Designing an antibody Fv against the toxin HicA

How can one antibody surface accommodate both a cluster of arginines and a neighbouring patch of aromatic and aliphatic side chains? Charged groups are costly to take out of water, whereas nonpolar ones gain from burial. This site on the toxin HicA, from the Terrabacteria group, presented both.

Target sequence: MDNTLAKIRRNPRNVRFDDLRQVCDRYFGHPRQRGSHLFYRTPWQGEPLVNIQRIKGMAKPYQVRQVLKAIDKLVEELR

Starting Fv: VH: QVQLVQSGAEVKKPGSSVKVSCKASGGTFLLYNIHWVRQAPGQGLEWIGRIVPLSGVTNYNQKFKGRATITADKSTSTAYMELSSLRSEDTAVYYCARAEEPGSDYFGYWGQGTLVTVSS VL: QIQLTQSPSSLSASVGDRVTITCSASSSVDWMYWYQQKPGKAPKAWIYYTDKLASGVPSRFSGSGSGTDYTLTISSLQPEDFATYYCQQDEDYVVTFGGGTKVEIK

Modelled complex:
């Protein structure tokens, strides 16, 4: 478990975009750009989505919650 | 060491169907999309379709829509491709393939190929 | 479906030559993938995500491009590089391949 993910889990409402991107890159690979958003493919259809955007250096709390749900789902399926 | 092992060669008559299997080992089956790609003798690569095993969702090359059916069996970690209404033009080597990353659609691992010959 | 046009369809070159293969997409894609195939064998992943060499691929190979225009380059052609090379895109959950480029050594 990396330290950046642990930091995000401890305070998911106050997350730097670069930290969230680092974690998304690690778990979901290479993003695709759609306007101001970076999208990451998941091995399922629909939610949770891995869709992030930078707002004044920070990540949106809703998007952080979706990423954390996606990571939890991915890890559970790998067990 | 991911392996994709396919069923053996088949000889079929026009109008019949063929079902090729692809057994995956060495990884988590549900997280990796399984694709089917064929190659007629002397020709290029042609994508048939894919399945997302976790959800069962499929996508097909429009050329094969209506004739190709891709399924997955979680309990045996096996994907299948069935092609119906066979014609001589369907003679090809059929490959299954998957990516190295979960949910991705590039082909880091390939099965050994299954020759399907359609002749009268 | 996004169409991929490879050019040339075949080429013949000498050992040591620089070889460039192009792949043009009918609309923009984020990533291009390349495969090497030798006769009688399954394709092998060669370049993924436009410019990342697959494991074991010699450094004389490189990939580049963005949007609709992508290339595979061999800086100094070797006898073992004769093969057919295919480009592939995966935009919108639909895969297409280029028609292939057969590389022959003179």
């Amino acid at each position: 478990m990396d330290n950046t993910l642990a930091k995000i889990r401890r305070n998911p409402r106050n997350v730097r975009f670069d930290d969230l991107r680092q974690v998304c890159d690690r778990y979901f690979g290479h993003p695709r750009q759609r306007g101001s958003h970076l999208f990451y493919r998941t091995p399922w259809q629909g939610e949770p989505l891995v869709n992030i955007q930078r707002i004044k250096g920070m990540a949106k709390p809703y998007q952080v919650r979706q990423v954390l749900k996606a990571i939890d789902k991915l890890v559970e399926e790998l067990r | 060491q991911v392996q994709l092992v396919q069923s053996g060669a088949e000889v079929k008559k026009p109008g019949s169907s063929v079902k090729v299997s692809c057994k995956a080992s060495g990884g988590t089956f549900l997280l990796y999309n399984i694709h089917w790609v064929r190659q007629a003798p002397g020709q290029g690569l042609e994508w048939i379709g894919r399945i997302v095993p976790l959800s069962g969702v499929t996508n097909y090359n429009q050329k094969f829509k209506g004739r190709a059916t891709i399924t997955a069996d979680k309990s045996t970690s096996t994907a299948y491709m069935e092609l119906s209404s066979l014609r001589s033009e369907d003679t090809a080597v059929y490959y299954c393939a998957r990516a190295e990353e979960p949910g991705s659609d590039y082909f880091g691992y390939w099965g050994q190929g299954t020759l399907v010959t359609v002749s009268s | 479906q996004i169409q991929l046009t490879q050019s040339p369809s075949s080429l013949s070159a000498s050992v040591g030559d620089r070889v460039t293969i192009t792949c043009s997409a009918s609309s923009s894609v984020d990533w291009m993938y390349w495969y090497q195939q030798k006769p009688g064998k399954a394709p092998k992943a060669w370049i993924y995500y436009t410019d990342k060499l697959a494991s074991g691929v010699p450094s004389r190979f490189s990939g580049s491009g963005s949007g609709t225009d992508y290339t595979l380059t061999i800086s100094s052609l070797q006898p073992e590089d004769f093969a057919t090379y295919y480009c592939q895109q995966d935009e919108d959950y639909v895969v297409t391949f280029g028609g292939g480029t057969k590389v022959e050594i003179k």

All structures and outcomes described here were predicted by a model, and none was measured. Residues are numbered sequentially along each chain, with H: and L: marking the antibody's heavy and light chains and target residues left unprefixed. Each variant was built on the best design so far, called the template.

The first variant changed L:aspartate 30 to serine in CDR-L1, where the aspartate lay against Arg32 and formed a salt bridge with Arg34. The modelled interface held level, and the template stayed. Serine only grazed Arg32 and L:Trp31 lost a backbone hydrogen bond to Pro31, though new heavy-chain packing on Pro43 may have compensated.

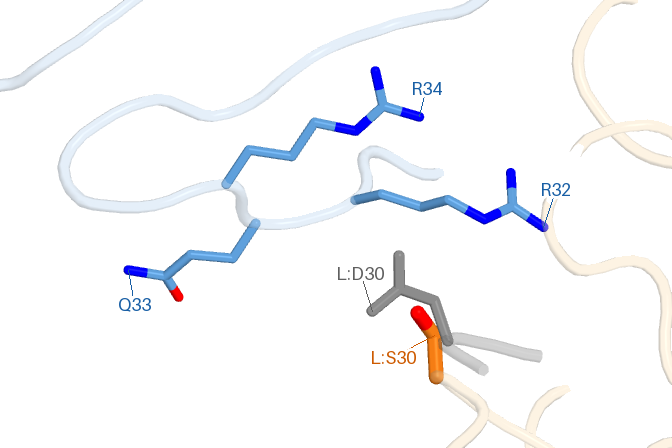
L:aspartate 30 to serine, with the old side chain gray, the new one orange, and target Arg32, Gln33 and Arg34 blue. These views use one predicted model apiece and draw its polar contacts as dashes; only those that persist from model to model count as bonds in the text.

Next came H:leucine 54 to tyrosine, L:tyrosine 49 to arginine and L:aspartate 90 to lysine. The leucine had touched Trp44 and Glu77, the tyrosine His30, and the aspartate had paired with Arg32 and Arg41. The modelled interface deteriorated sharply, leaving no reliable pose. Added positive charge near the arginines was a plausible cause, though the substitutions were not separated.

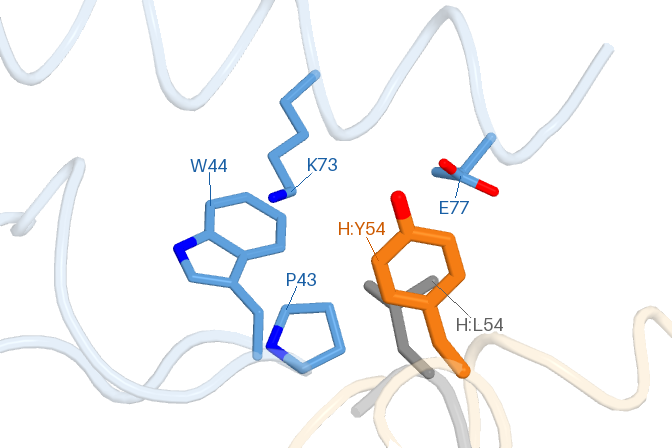
H:leucine 54 to tyrosine, overlaid on the earlier pose near Trp44 and Glu77.

In CDR-H3, one variant combined H:glutamate 100 to glycine, H:glycine 103 to tryptophan and H:phenylalanine 107 to leucine. Only H:Gly103 had reached the target, brushing Arg41, Thr42 and Pro43. The modelled interaction got stronger, and all three substitutions entered the template. The tryptophan hydrogen-bonded to the Tyr27 backbone and settled against Phe28, Pro43 and Leu74. Meanwhile CDR-H2 gained contacts with Pro43, and H:Leu31 released Pro43, Leu74 and Glu77. Covering the nonpolar patch probably helped, but the other two substitutions, still out of contact, could have reshaped the loop.

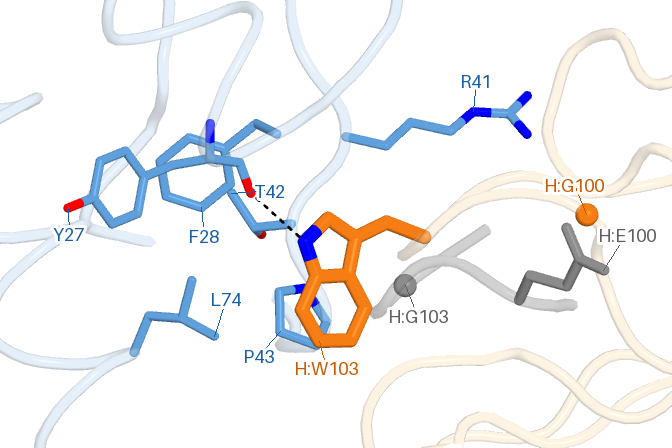
H:glycine 103 to tryptophan and H:glutamate 100 to glycine, with Tyr27, Phe28, Pro43 and Leu74.

H:serine 55 to threonine altered a CDR-H2 residue that hydrogen-bonded to the Pro43 backbone. The modelled interface improved, and threonine was carried forward. It kept the bond and added packing against Pro43 and Trp44, suggesting that its extra methyl group found useful nonpolar surface.

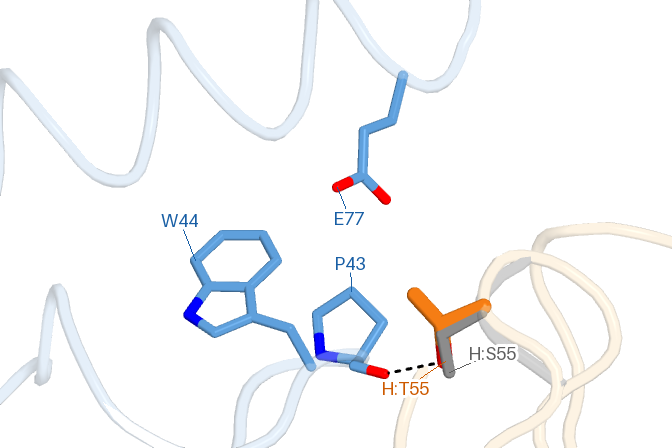
H:serine 55 to threonine beside Pro43 and Trp44.

H:valine 57 to glycine, H:glutamate 101 to tyrosine and L:tryptophan 31 to tyrosine came together. The valine had touched Gln45, the glutamate had hydrogen-bonded to His30, and the tryptophan had covered His30 and Arg32 while bonding to the Pro31 backbone. The modelled interaction became much weaker. L:Tyr31 preserved the tryptophan's contacts, but both heavy-chain positions lost theirs, making them the likelier cause.

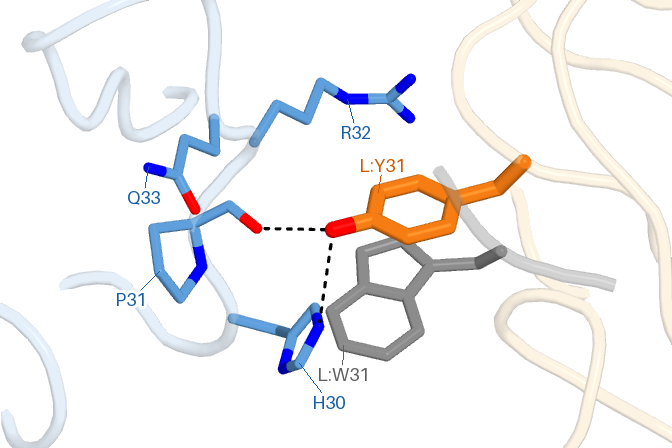
L:tryptophan 31 to tyrosine with His30, Pro31, Arg32 and Gln33.

Another variant joined L:tryptophan 31 to tyrosine with H:asparagine 33 to glycine and L:aspartate 92 to glycine. The tryptophan had spanned His30 to Arg32, the asparagine had no lasting contact, and the aspartate had skimmed Arg34 and Arg41. Here the modelled interface deteriorated. The tyrosine missed His30, H:Trp103 lost its bond to Tyr27, and CDR-H2 lost some packing on Pro43. The two glycines may have loosened the loops.

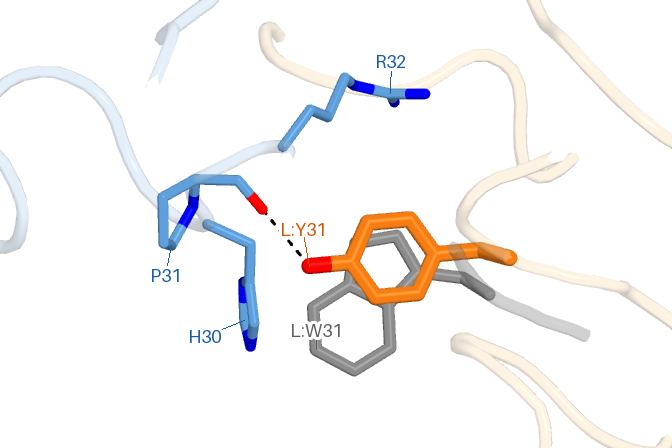
L:tryptophan 31 to tyrosine near His30, Pro31 and Arg32.

H:valine 52 to proline replaced a side chain resting on Pro43. The modelled interaction was about as strong, so valine remained. Proline rested there too, apparently an equivalent small nonpolar contact, and new contacts with Gln45 elsewhere brought no evident benefit.

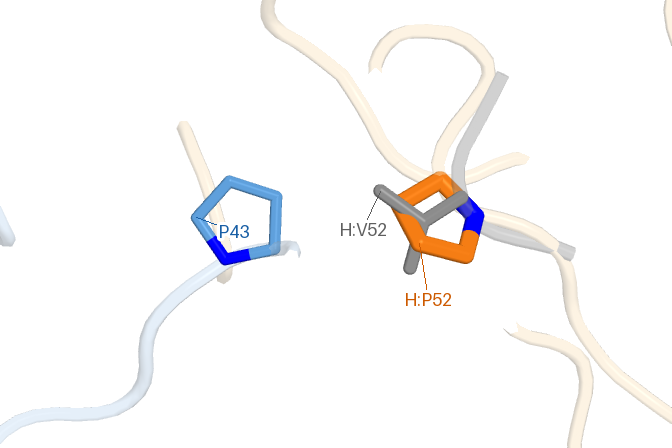
H:valine 52 to proline beside Pro43.

L:aspartate 30 to serine was then tried on the current template, again removing a partner of Arg32 and Arg34. This time the modelled interface improved, and serine was adopted. It gave up the salt bridge and scarcely reached Arg32, so the contacts did not explain the gain. Its effect seemed to depend on the surrounding design.

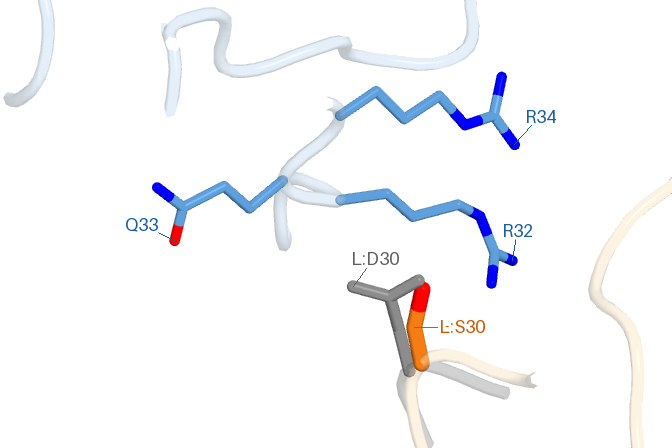
L:aspartate 30 to serine near Arg32 and Arg34.

The following variant carried H:valine 57 to glycine, H:tryptophan 103 to asparagine and L:tryptophan 31 to tyrosine. These residues had contacted, respectively, Trp44 and Gln45, the patch around Phe28, and His30 through Arg32. A far weaker modelled interaction resulted. Glycine lost contact, while tyrosine stayed on its stretch. Asparagine bonded to the Phe28 and Arg41 backbones but abandoned Pro43 and Leu74, suggesting that polar bonds could not repay the packing lost at the two heavy-chain positions.

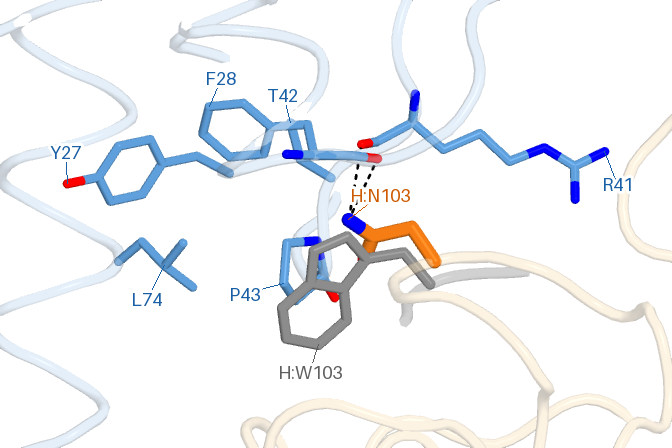
H:tryptophan 103 to asparagine with Phe28, Arg41, Pro43 and Leu74.

L:serine 30 to glycine removed a side chain that only grazed Arg32. The modelled interface was essentially unchanged, and serine stayed. Glycine made no stable contact, but there was probably little to lose.

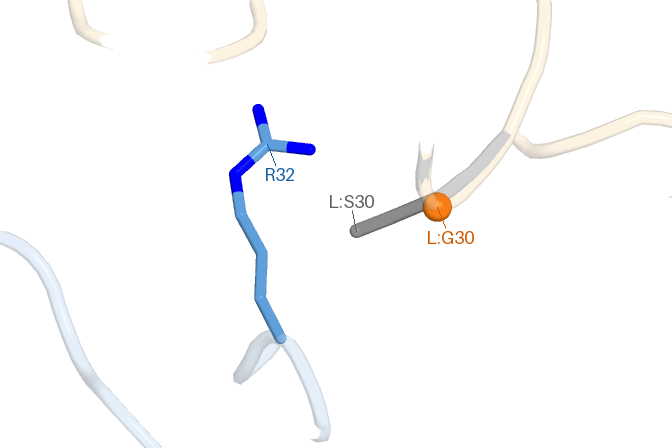
L:serine 30 to glycine near Arg32.

L:tryptophan 31 to tyrosine was now made alone, replacing the ring over His30, Pro31 and Arg32. The modelled interaction held steady, and the template kept tryptophan. Tyrosine lay against His30 and Arg32 and bonded to the Pro31 backbone. Either ring seemed adequate, which pointed to the accompanying substitutions as the source of the earlier losses.

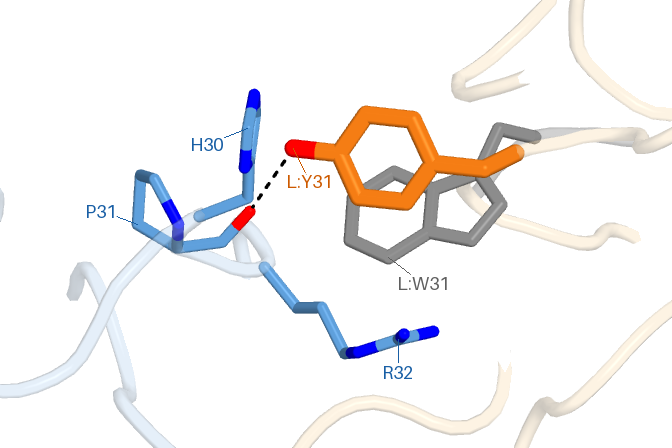
L:tryptophan 31 to tyrosine beside His30, Pro31 and Arg32.

In CDR-L3, L:glutamate 91 to aspartate shortened an acid paired with Arg32 and Arg34. Little changed in the modelled interface, and glutamate was retained. Both salt bridges survived, so the shorter reach apparently sufficed.

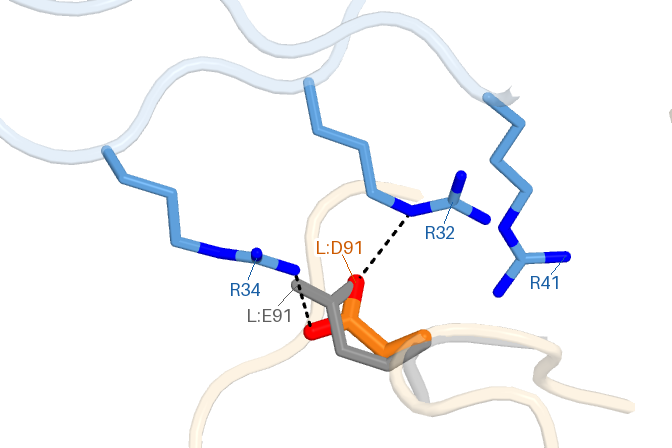
L:glutamate 91 to aspartate with Arg32, Arg34 and Arg41.

H:tryptophan 103 to valine, L:tryptophan 31 to isoleucine and L:tyrosine 93 to aspartate replaced the rings lying on the Phe28 patch, the His30 stretch and Arg41, respectively. The modelled interface deteriorated severely, and the antibody could not be placed with confidence. Losing so much aromatic surface was a likely reason, although no single substitution could be blamed.

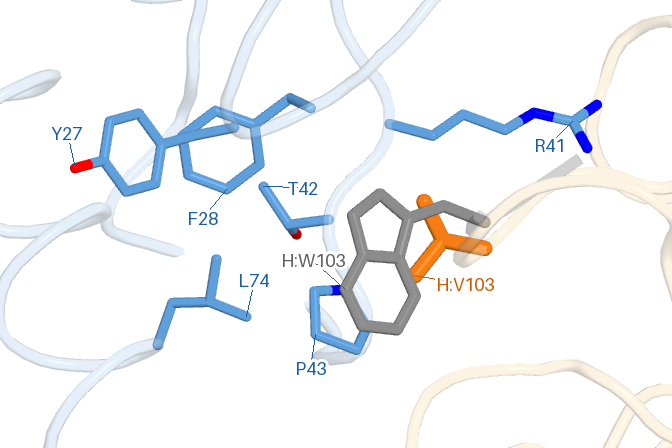
H:tryptophan 103 to valine with Tyr27, Phe28, Pro43 and Leu74.

L:tyrosine 93 to lysine changed only the ring against Arg41. The modelled interaction stayed much the same, as did the template. Lysine made no persistent contact, and a new backbone hydrogen bond from L:Asp92 to Arg41 may have offset the loss.

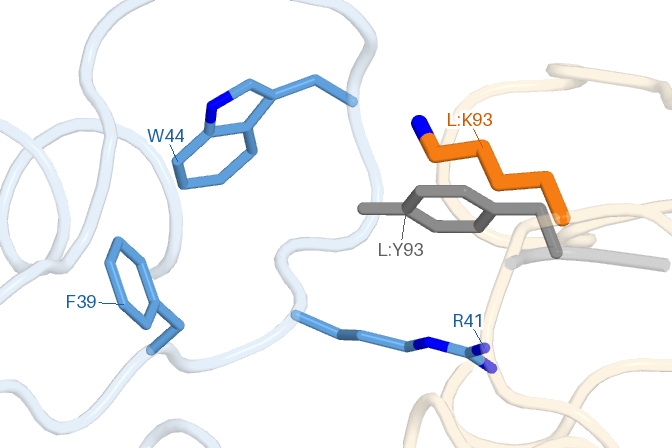
L:tyrosine 93 to lysine near Phe39, Arg41 and Trp44.

H:threonine 55 to asparagine revisited the residue touching Pro43 and Trp44. The modelled interface neither improved nor deteriorated, and threonine stayed. Asparagine kept the backbone bond without the packing, perhaps compensated by new contacts from H:Asn59 and L:Tyr93 to Gln45.

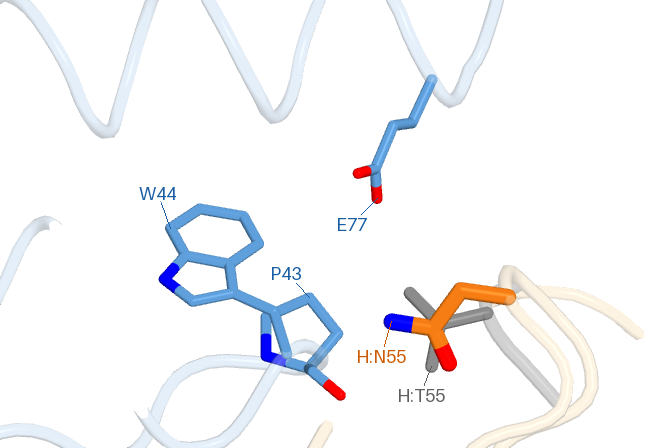
H:threonine 55 to asparagine beside Pro43 and Trp44.

L:tyrosine 93 to glutamate put an acid where the ring had met Arg41. The modelled interaction was comparable, and tyrosine remained. Glutamate only brushed Arg41, forming no salt bridge. With either charge tolerated, this position appeared peripheral.

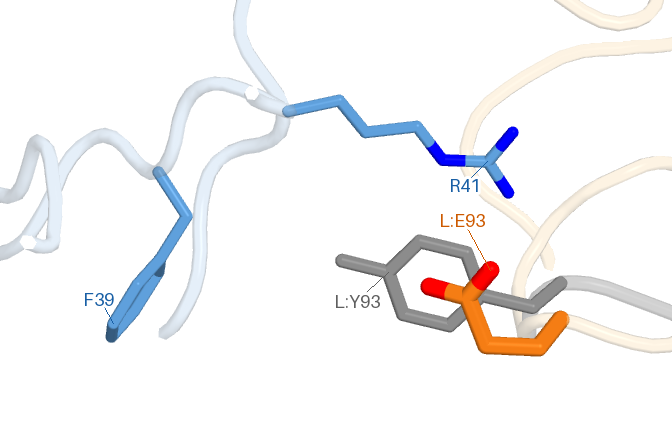
L:tyrosine 93 to glutamate near Phe39 and Arg41.

In CDR-L2, L:tyrosine 49 to asparagine exchanged a ring resting on His30 for a small amide. The modelled interaction got weaker, although asparagine still touched His30 and added a hydrogen bond to it. The broad aromatic face probably suited the histidine better.

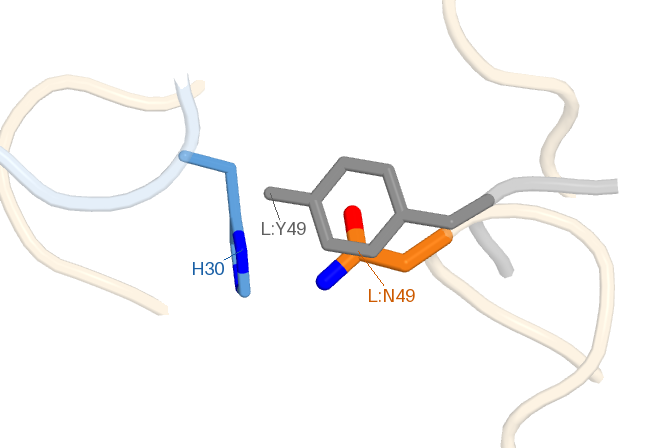
L:tyrosine 49 to asparagine beside His30.

L:aspartate 90 to arginine reversed the charge of a residue that made a salt bridge with Arg32 and backbone hydrogen bonds with Arg32 and Arg41. The modelled interface deteriorated drastically, and no dependable pose emerged. Repulsion and crowding among the arginines were the likely causes, consistent with the earlier variant carrying lysine here.

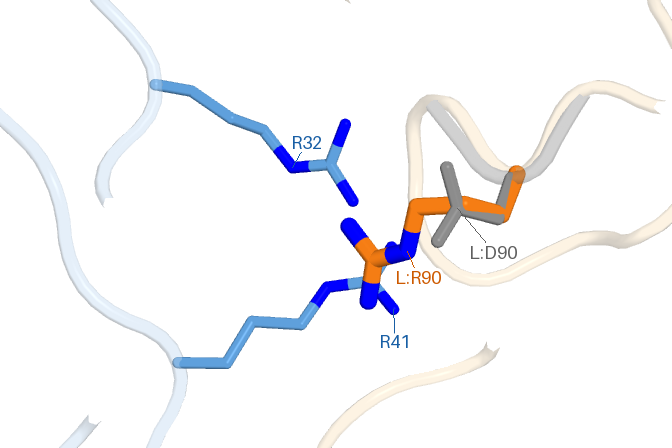
L:aspartate 90 to arginine, overlaid on the earlier pose near Arg32 and Arg41.

The best design overall was this: VH: QVQLVQSGAEVKKPGSSVKVSCKASGGTFLLYNIHWVRQAPGQGLEWIGRIVPLTGVTNYNQKFKGRATITADKSTSTAYMELSSLRSEDTAVYYCARAGEPWSDYLGYWGQGTLVTVSS VL: QIQLTQSPSSLSASVGDRVTITCSASSSVSWMYWYQQKPGKAPKAWIYYTDKLASGVPSRFSGSGSGTDYTLTISSLQPEDFATYYCQQDEDYVVTFGGGTKVEIK

It carried H:Thr55, H:Gly100, H:Trp103, H:Leu107 and L:Ser30. Its pose was confidently predicted, and its modelled interaction was far stronger than that of the starting Fv.

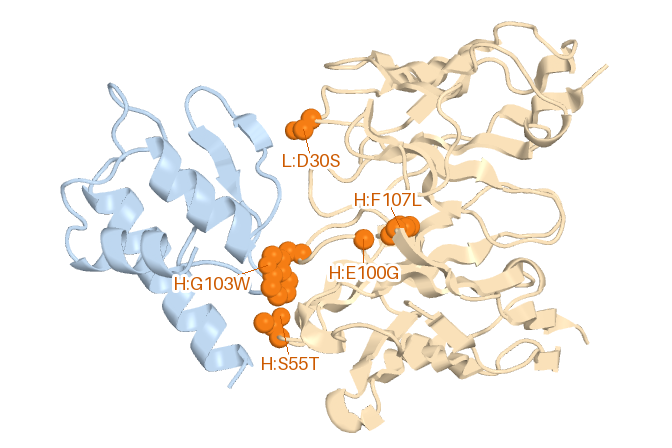
The final complex, with the target pale blue, the binder pale orange and the side chains that differ from the start as orange spheres.

What, then, did this target want? The predictions favored acids facing the arginines: L:Asp90 above all, either acid at L:91, and H:Asp105, which paired with Arg41 but was never varied. They favored aromatic rings alongside, with tyrosine at L:49, tryptophan or tyrosine at L:31, and tryptophan at H:103 over the nonpolar patch, although that position was only changed in combinations. Around Pro43 they favored a small nonpolar residue at H:52 and a hydrogen-bonding threonine or asparagine at H:55. Serine or glycine sufficed at L:30, and L:93 was permissive. They disfavored positive charge at L:90, trading the L:49 ring for a small amide, and combinations that stripped away the packing of H:Val57 or H:Trp103.